The target is a thiol-disulfide isomerase/thioredoxin from Gammaproteobacteria.

Its sequence is: MKPALPAAILIAAMLCPVSQAEDAATWRIVNFWSEWCAPCRKEIPMLNALSRSLEPLGISVVGVNFDEDPRAVTLEIAARLGIAFPTLTGDEVAALNLRPPEAMPTTVILTPANDVAARLVGLQDEEAIMTQLARLGLPIAATSSRQP

The starting design is a helical minibinder of 89 residues: NERIRRRLRDIIEKLSRMPMSGEKRERAFELLERIVEAYRQGNEEAMRDEAVELTDVLFELGTADGAELMIMLYYYFRDMKEERRRRQQ

Predicted complex (target, then binder):
């Protein structure tokens, strides 16, 4: 009788978890908005499209409600404005310790370590944001040809 | 609220002094008056509509003064929202 290696050993080796938590950190485009801000509203369609096209590249779009409304009210306003990207909670905003915007809108690009890599003041378009991402060395060329 | 009154005074002072055409200044003051009246009446929808129009007028100036006044208005609106919410408690 020949001893055979038990199949359980092979199964246990296949169940070894892959360590990928540190690689899950993402670059963030943080948009400060207000329901009172006309130019902020003009950016929303472009930011929604960027949120979709940049997500596969590890770049997320998130909003900050400048008005500091309660969470439920913020989500209702964001829905009414057609904001399709997540809005940070008050605790999440506080944890970033960002300098308050001195003009609206303001868009901040954060590294995965939450360092400020760029600060874009005023109304932006897709080209302006994509130019900053390219300057920062992000691999974004594959998304520039995708037009609705 | 004393903070809210101070913010409004600072906004009025800046709007009266900043460079802009007389027609645009008159329009901006009309919108600001409507915002204050809508706030006093508890008409949040009217307040929002007039505020968006005012911030659009200031944005279209394309000046640093316009941008500065817009941020002063956002702090003013935020304080007014907080005060109304506090009084409803």
């Amino acid at each position: 009788m020949k001893p055979a290696l038990p199949a359980a050993i092979l199964i246990a080796a296949m169940l070894c978890p892959v360590s990928q938590a540190e690689d899950a950190a993402t670059w963030r485009i943080v948009n400060f908005w207000s329901e009172w801000c006309a130019p902020c509203r003009k950016e929303i369609p472009m930011l929604n499209a960027l949120s979709r096209s940049l997500e596969p590249l590890g770049i997320s779009v998130v909003g900050v409600n400048f008005d500091e409304d309660p969470r439920a009210v913020t989500l209702e306003i964001a829905a009414r404005l057609g904001i399709a990207f997540p809005t940070l909670t008050g605790d999440e905003v506080a944890a970033l310790n960002l300098r308050p915007p001195e003009a609206m809108p303001t868009t901040v690009i954060l590294t995965p370590a939450n360092d400020v890599a760029a600060r874009l003041v005023g109304l932006q378009d897709e080209e302006a944001i994509m130019t900053q991402l390219a300057r920062l060395g992000l691999p974004i060329a594959a998304t520039s040809s995708r037009q609705p | 609220n004393e903070r809210i009154r101070r913010r409004l005074r600072d906004i009025i002072e800046k709007l009266s002094r900043m460079p802009m055409s007389g027609e645009k200044r008159e329009r901006a003051f009309e919108l600001l008056e409507r915002i204050v009246e809508a706030y006093r009446q508890g008409n949040e929808e009217a307040m929002r509509d007039e505020a968006v129009e005012l911030t659009d007028v200031l944005f279209e100036l394309g000046t640093a003064d316009g941008a500065e006044l817009m941020i002063m208005l956002y702090y003013y609106f935020r304080d007014m929202k907080e005060e109304r919410r506090r009084r409803q408690q």

The site includes the target's W36, C37, A38 and P39, along with F66, the acidic loop residues E35, D67, E68 and D69, and the basic K42. The binder meets it with its third and fourth helices. All structures and binding effects here are computed estimates, and none has been tested by experiment. Each step mutates the parent, meaning the best binder so far, and is compared with it.

After F59H/Y75L/K81G, does predicted binding go down? Yes, steeply. The binder's K81, on helix 4, forms salt bridges with target E35, D67 and D69 and rests against W36, whereas glycine has no side chain to do either. H59 keeps target P39 but loses L123, and L75 still meets target F66. The lost salt bridges are the likeliest cause, though all three mutations arrive together.

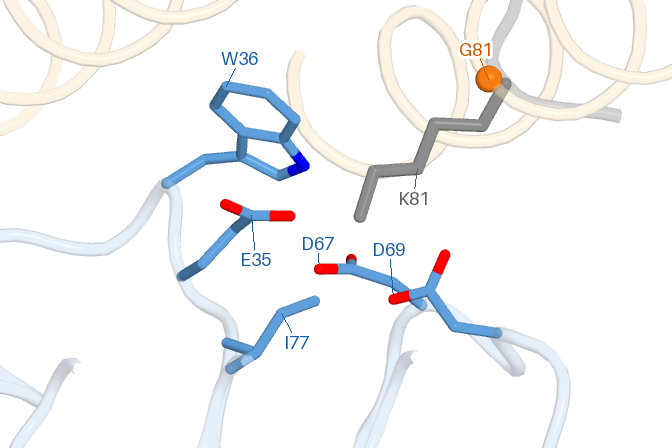
K81G beside target E35, W36, D67 and D69, with the old side chain gray, the new one orange and target residues blue. In every panel, a dashed line is a polar contact in that particular model; the discussion ignores those that don't recur across predictions.

Is R78W/R85F expected to bind more tightly or more loosely than the parent? Far more loosely. On helix 4, R78 pairs with target E68 and hydrogen-bonds to the F66 backbone, while R85 pairs with target D69. Tryptophan stays against the loop without those bonds, and phenylalanine finds no lasting contact. Aromatic bulk seems a poor substitute for positive charge here.

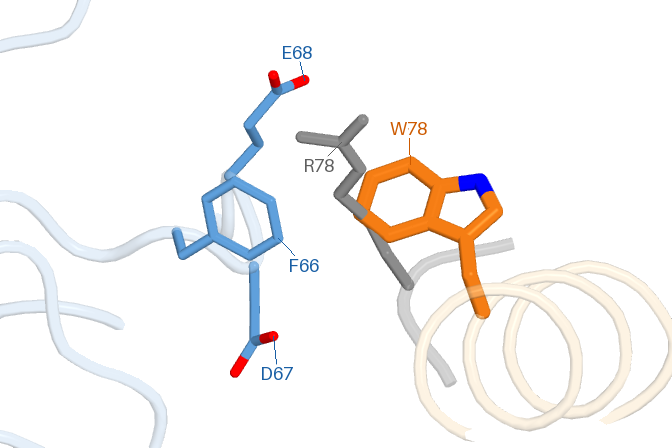
R78W with target F66, D67 and E68.

Is it true that F59M/R85Q would impair recognition of the target? True, modelled recognition suffers badly. On helix 3, M59 keeps target P39 but trades L123 for K42, which loses its salt bridge to binder E60. Neutral Q85 only grazes target D69 and P70, so the arginine's missing charge may again contribute.

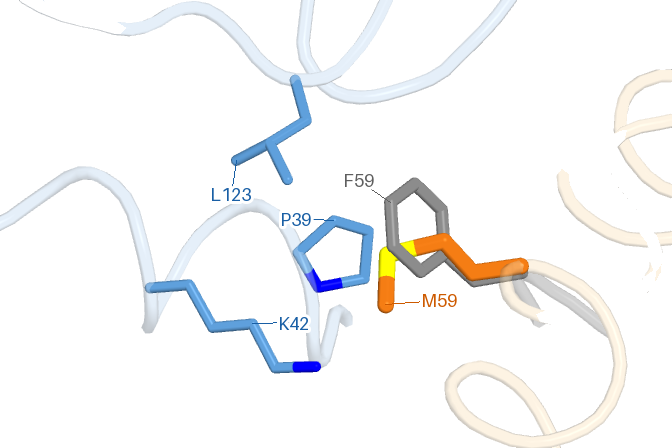
F59M with target P39, K42 and L123.

For binding, is S16E/D56R one to keep or toss? Either, since predicted binding is about the same, and the parent stays. Position 16, on helix 1, has no stable contact before or after. On helix 3, reversing the charge of D56 removes its salt bridge to target K42, and binder E60 loses its own too. That suggests pairing with K42 matters little.

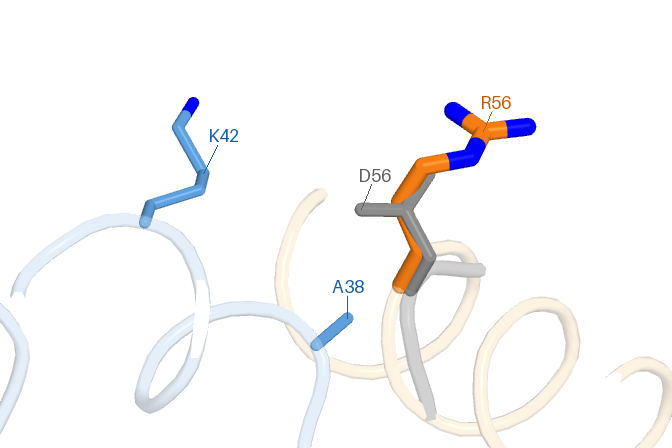
D56R with target A38 and K42.

Does computed binding fall after I71Q/K81H? Yes, it falls. Q71, on helix 4, touches target E102 and A103 as isoleucine does. H81 keeps target W36 but loses all three salt bridges, plausibly because histidine is shorter than lysine and mostly uncharged.

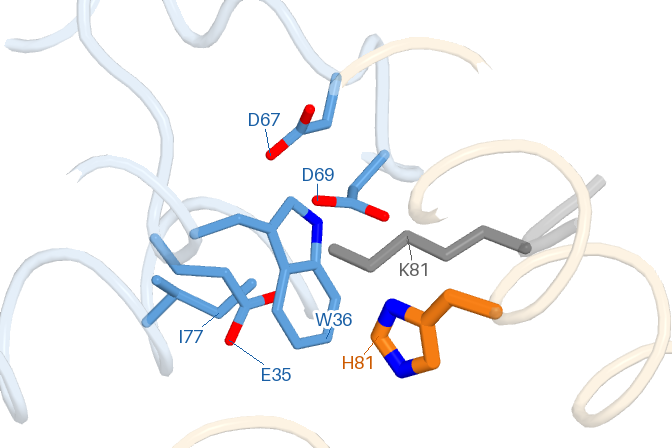
K81H with target E35, W36, D67 and D69.

Would E44L/M47A hold the target more tightly or more loosely? More tightly, by prediction, and it becomes the parent. Both positions lie on helix 3. E44 sits near the target's equally negative E35, and leucine removes that likely repulsion without yet making a firm contact. M47 only brushes target W36, while the smaller alanine settles against it. Either change could account for the gain.

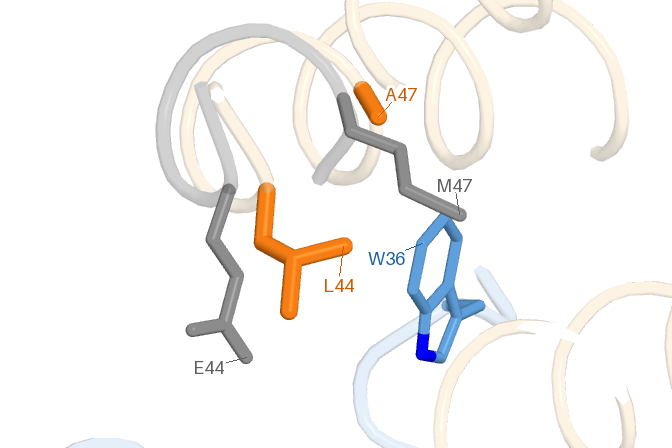
M47A and E44L with target W36.

Would F59R/K81L impair recognition? Yes, severely in the model. The variant cannot be placed reliably on the target, so its contacts are unknown. It puts a charge where F59 meets the target's nonpolar P39 and L123, and a hydrocarbon where K81 meets three acids, both plausible mismatches.

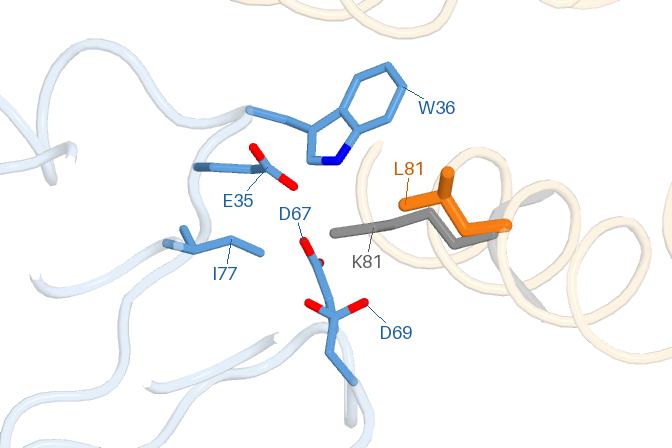
K81L laid onto the parent's pose, with target E35, W36, D67 and D69.

Should Y74L/R78P be kept or tossed? Tossed, as predicted binding worsens greatly and no dependable bound arrangement emerges. In the parent, Y74 on helix 4 lies against target C37, F66 and M104, and R78 grips the acidic loop. Leucine offers less surface than tyrosine, while proline removes the charge and may distort the helix.

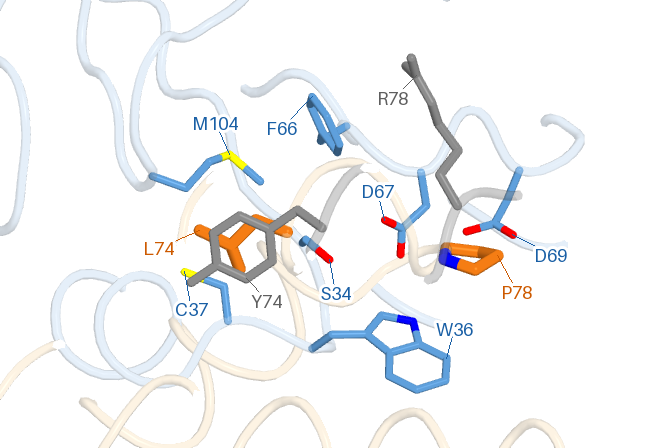
Y74L and R78P laid onto the parent's pose, with target W36, C37, F66, D67 and M104.

With D56M/Y75W/F77W, does modelled binding drop? Yes, a long way. M56 keeps target A38 but cannot pair with K42. On helix 4, W75 and W77 still meet target F66 and W36 respectively, although binder K81 slips off W36. Losing the K42 bridge is tolerated in the D56R variant, so crowding by the tryptophans is a reasonable suspicion.

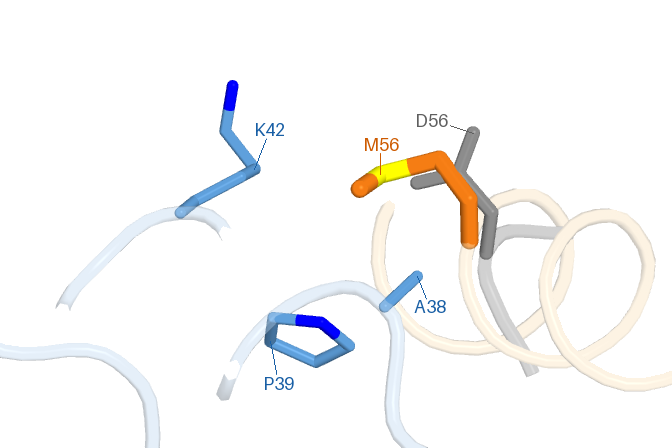
D56M with target A38, P39 and K42.

Is the expected grip of A47F/R48W/Y75W tighter or looser than the parent's? Much looser. On helix 3, W48 gives up arginine's salt bridge to target E35, though it gains a hydrogen bond to that residue's backbone and touches target W36 and R80. F47 and W75 keep their positions' partners. The added contacts apparently cannot offset the lost charge or the strain of fitting three large side chains.

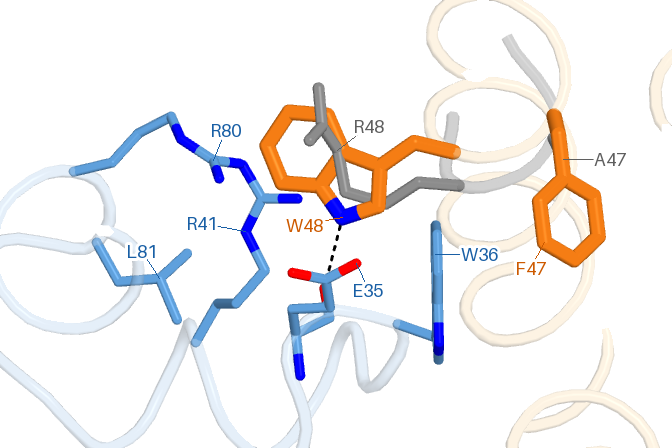
R48W and A47F with target E35, W36, R41 and R80.

Is it fair to say that L44F/Y74A/K81Y would harm recognition? It is, and the predicted harm is large. A74 touches target W36 and F66 but no longer reaches C37 or M104. Y81 retains target W36 without any salt bridge, and F44 finds no regular partner. Binder A47 and A51 also leave W36, so both packing and charge pairing appear to suffer.

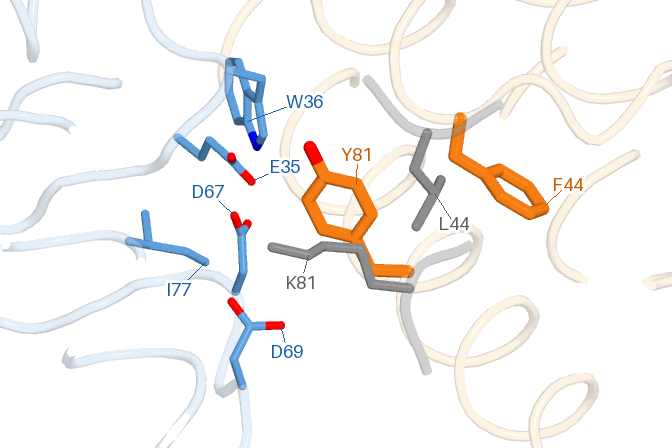
K81Y and L44F with target E35, W36, D67 and D69.

Keep or toss Y39F/E82Q? Keep, because computed binding improves, making this the new parent. Without the tyrosine hydroxyl, F39 on helix 2 gains contact with target W36, as does binder Y74. On helix 4, Q82 skims target D67 and E68, and removing a negative charge near them probably helps. The two contributions cannot be separated.

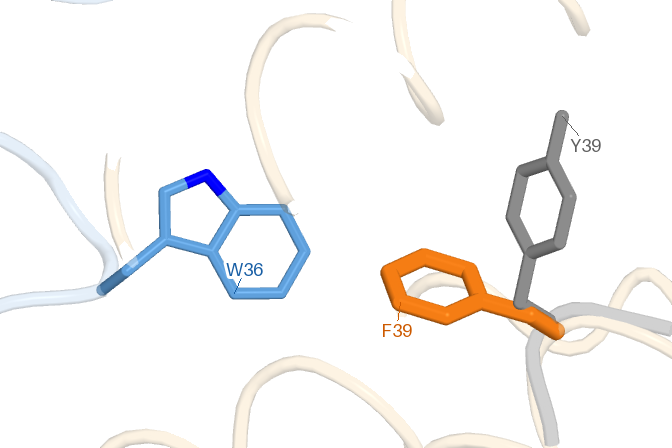
Y39F with target W36.

Does A47F/D56E lower predicted binding? Yes, it does. E56 preserves the contact with target A38 and the salt bridge to K42. F47 still meets target W36, but binder F39 loses that contact, and binder R48 no longer lies snugly against target E35. A large ring at 47 may displace its neighbours.

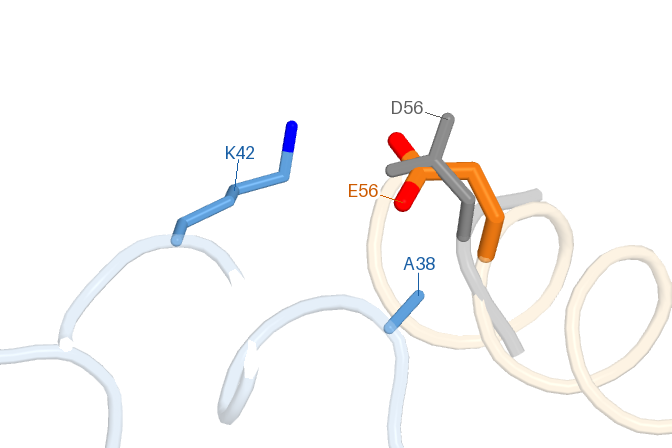
D56E with target A38 and K42.

Should we expect F39D/F77S to bind more tightly or more loosely? More loosely, according to the model. D39 loses target W36, and although S77 still touches that ring, binder Y74 no longer does. Two small polar side chains presumably shelter the tryptophan less well than two phenylalanines.

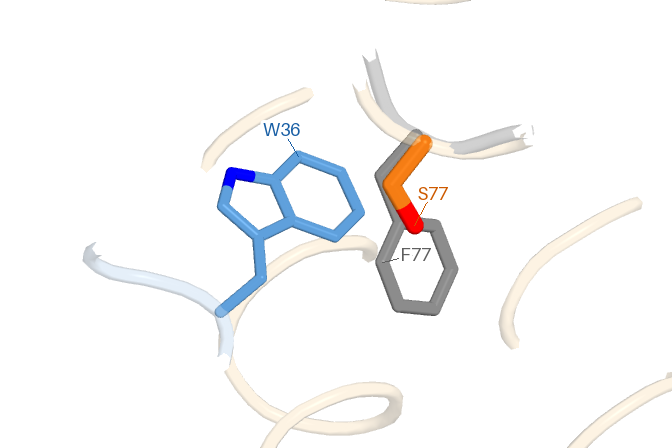
F77S with target W36.

Is it true that T55M/F77M/K81W would weaken recognition? True, predicted recognition is far weaker, with no trustworthy placement on the target. The parent's T55, on helix 3, hydrogen-bonds to the backbone of target W36 and A38, and methionine lacks the hydroxyl for that job. The variant also gives up the ring of F77 and the charge of K81, so several causes are possible.

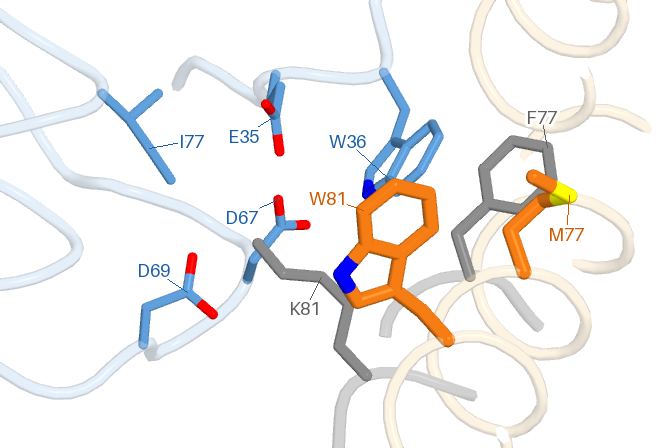
K81W and F77M laid onto the parent's pose, with target E35, W36, D67 and D69.

Is F59H/I71A/Y75L one to keep or toss? Keep, since modelled binding improves, and it takes over as parent. H59 holds both target P39 and L123, L75 holds target F66, and A71 only skirts target E102. Binder M70 loses target P39, so the contacts do not explain the gain. F59H and Y75L also appear in the first step, which points to K81G as the problem there, although the parent differs.

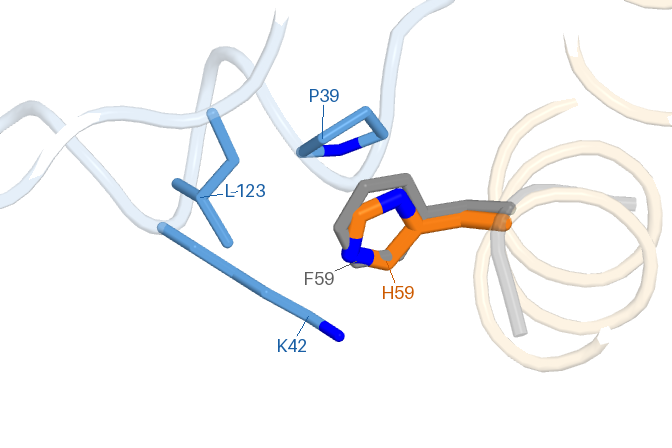
F59H with target P39, K42 and L123.

After T55Q/A71R, does expected binding go down? Yes, sharply. Q55 keeps both backbone hydrogen bonds, and R71 adds one to the backbone of target E102. Yet binder L44, A51 and V52, which all touch target W36 in this parent, lose it. Perhaps a longer side chain at either position props the surfaces apart.

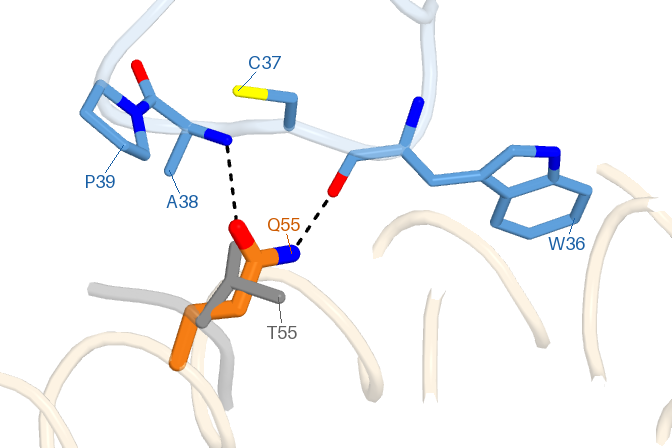
T55Q with target W36, C37, A38 and P39.

The best design overall carries Y39F/E44L/M47A/F59H/I71A/Y75L/E82Q. It has a confidently modelled interface and is predicted to bind far better than the starting design.

Its sequence is: NERIRRRLRDIIEKLSRMPMSGEKRERAFELLERIVEAFRQGNLEAARDEAVELTDVLHELGTADGAELMAMLYLYFRDMKQERRRRQQ

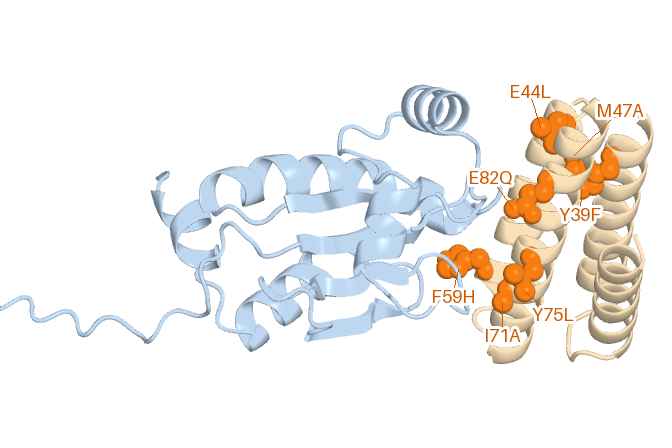
The whole final complex, with the target pale blue, the binder pale orange and side chains that differ from the start as orange spheres.

The predictions favor a close, mostly nonpolar cradle for target W36, built from binder F39, L44, A47, A51, V52, Y74 and F77. Aromatic rings suit 39, 74 and 77, a small side chain suits 47, and compact threonine at 55 suits the nearby target backbone. Facing the target's acids, they favor long, positive side chains at binder 48, 78, 81 and 85, with neutral ones at 44 and 82. The rest looks more forgiving, accepting H59, A71 and L75 together, or the loss of salt bridges to target K42.

Because mutations always come in groups, these preferences are inferences. With that caution, the predictions argue against removing the binder's positive charges, especially K81, against lengthening T55, and against either stripping the rings from around target W36 or crowding it with larger ones.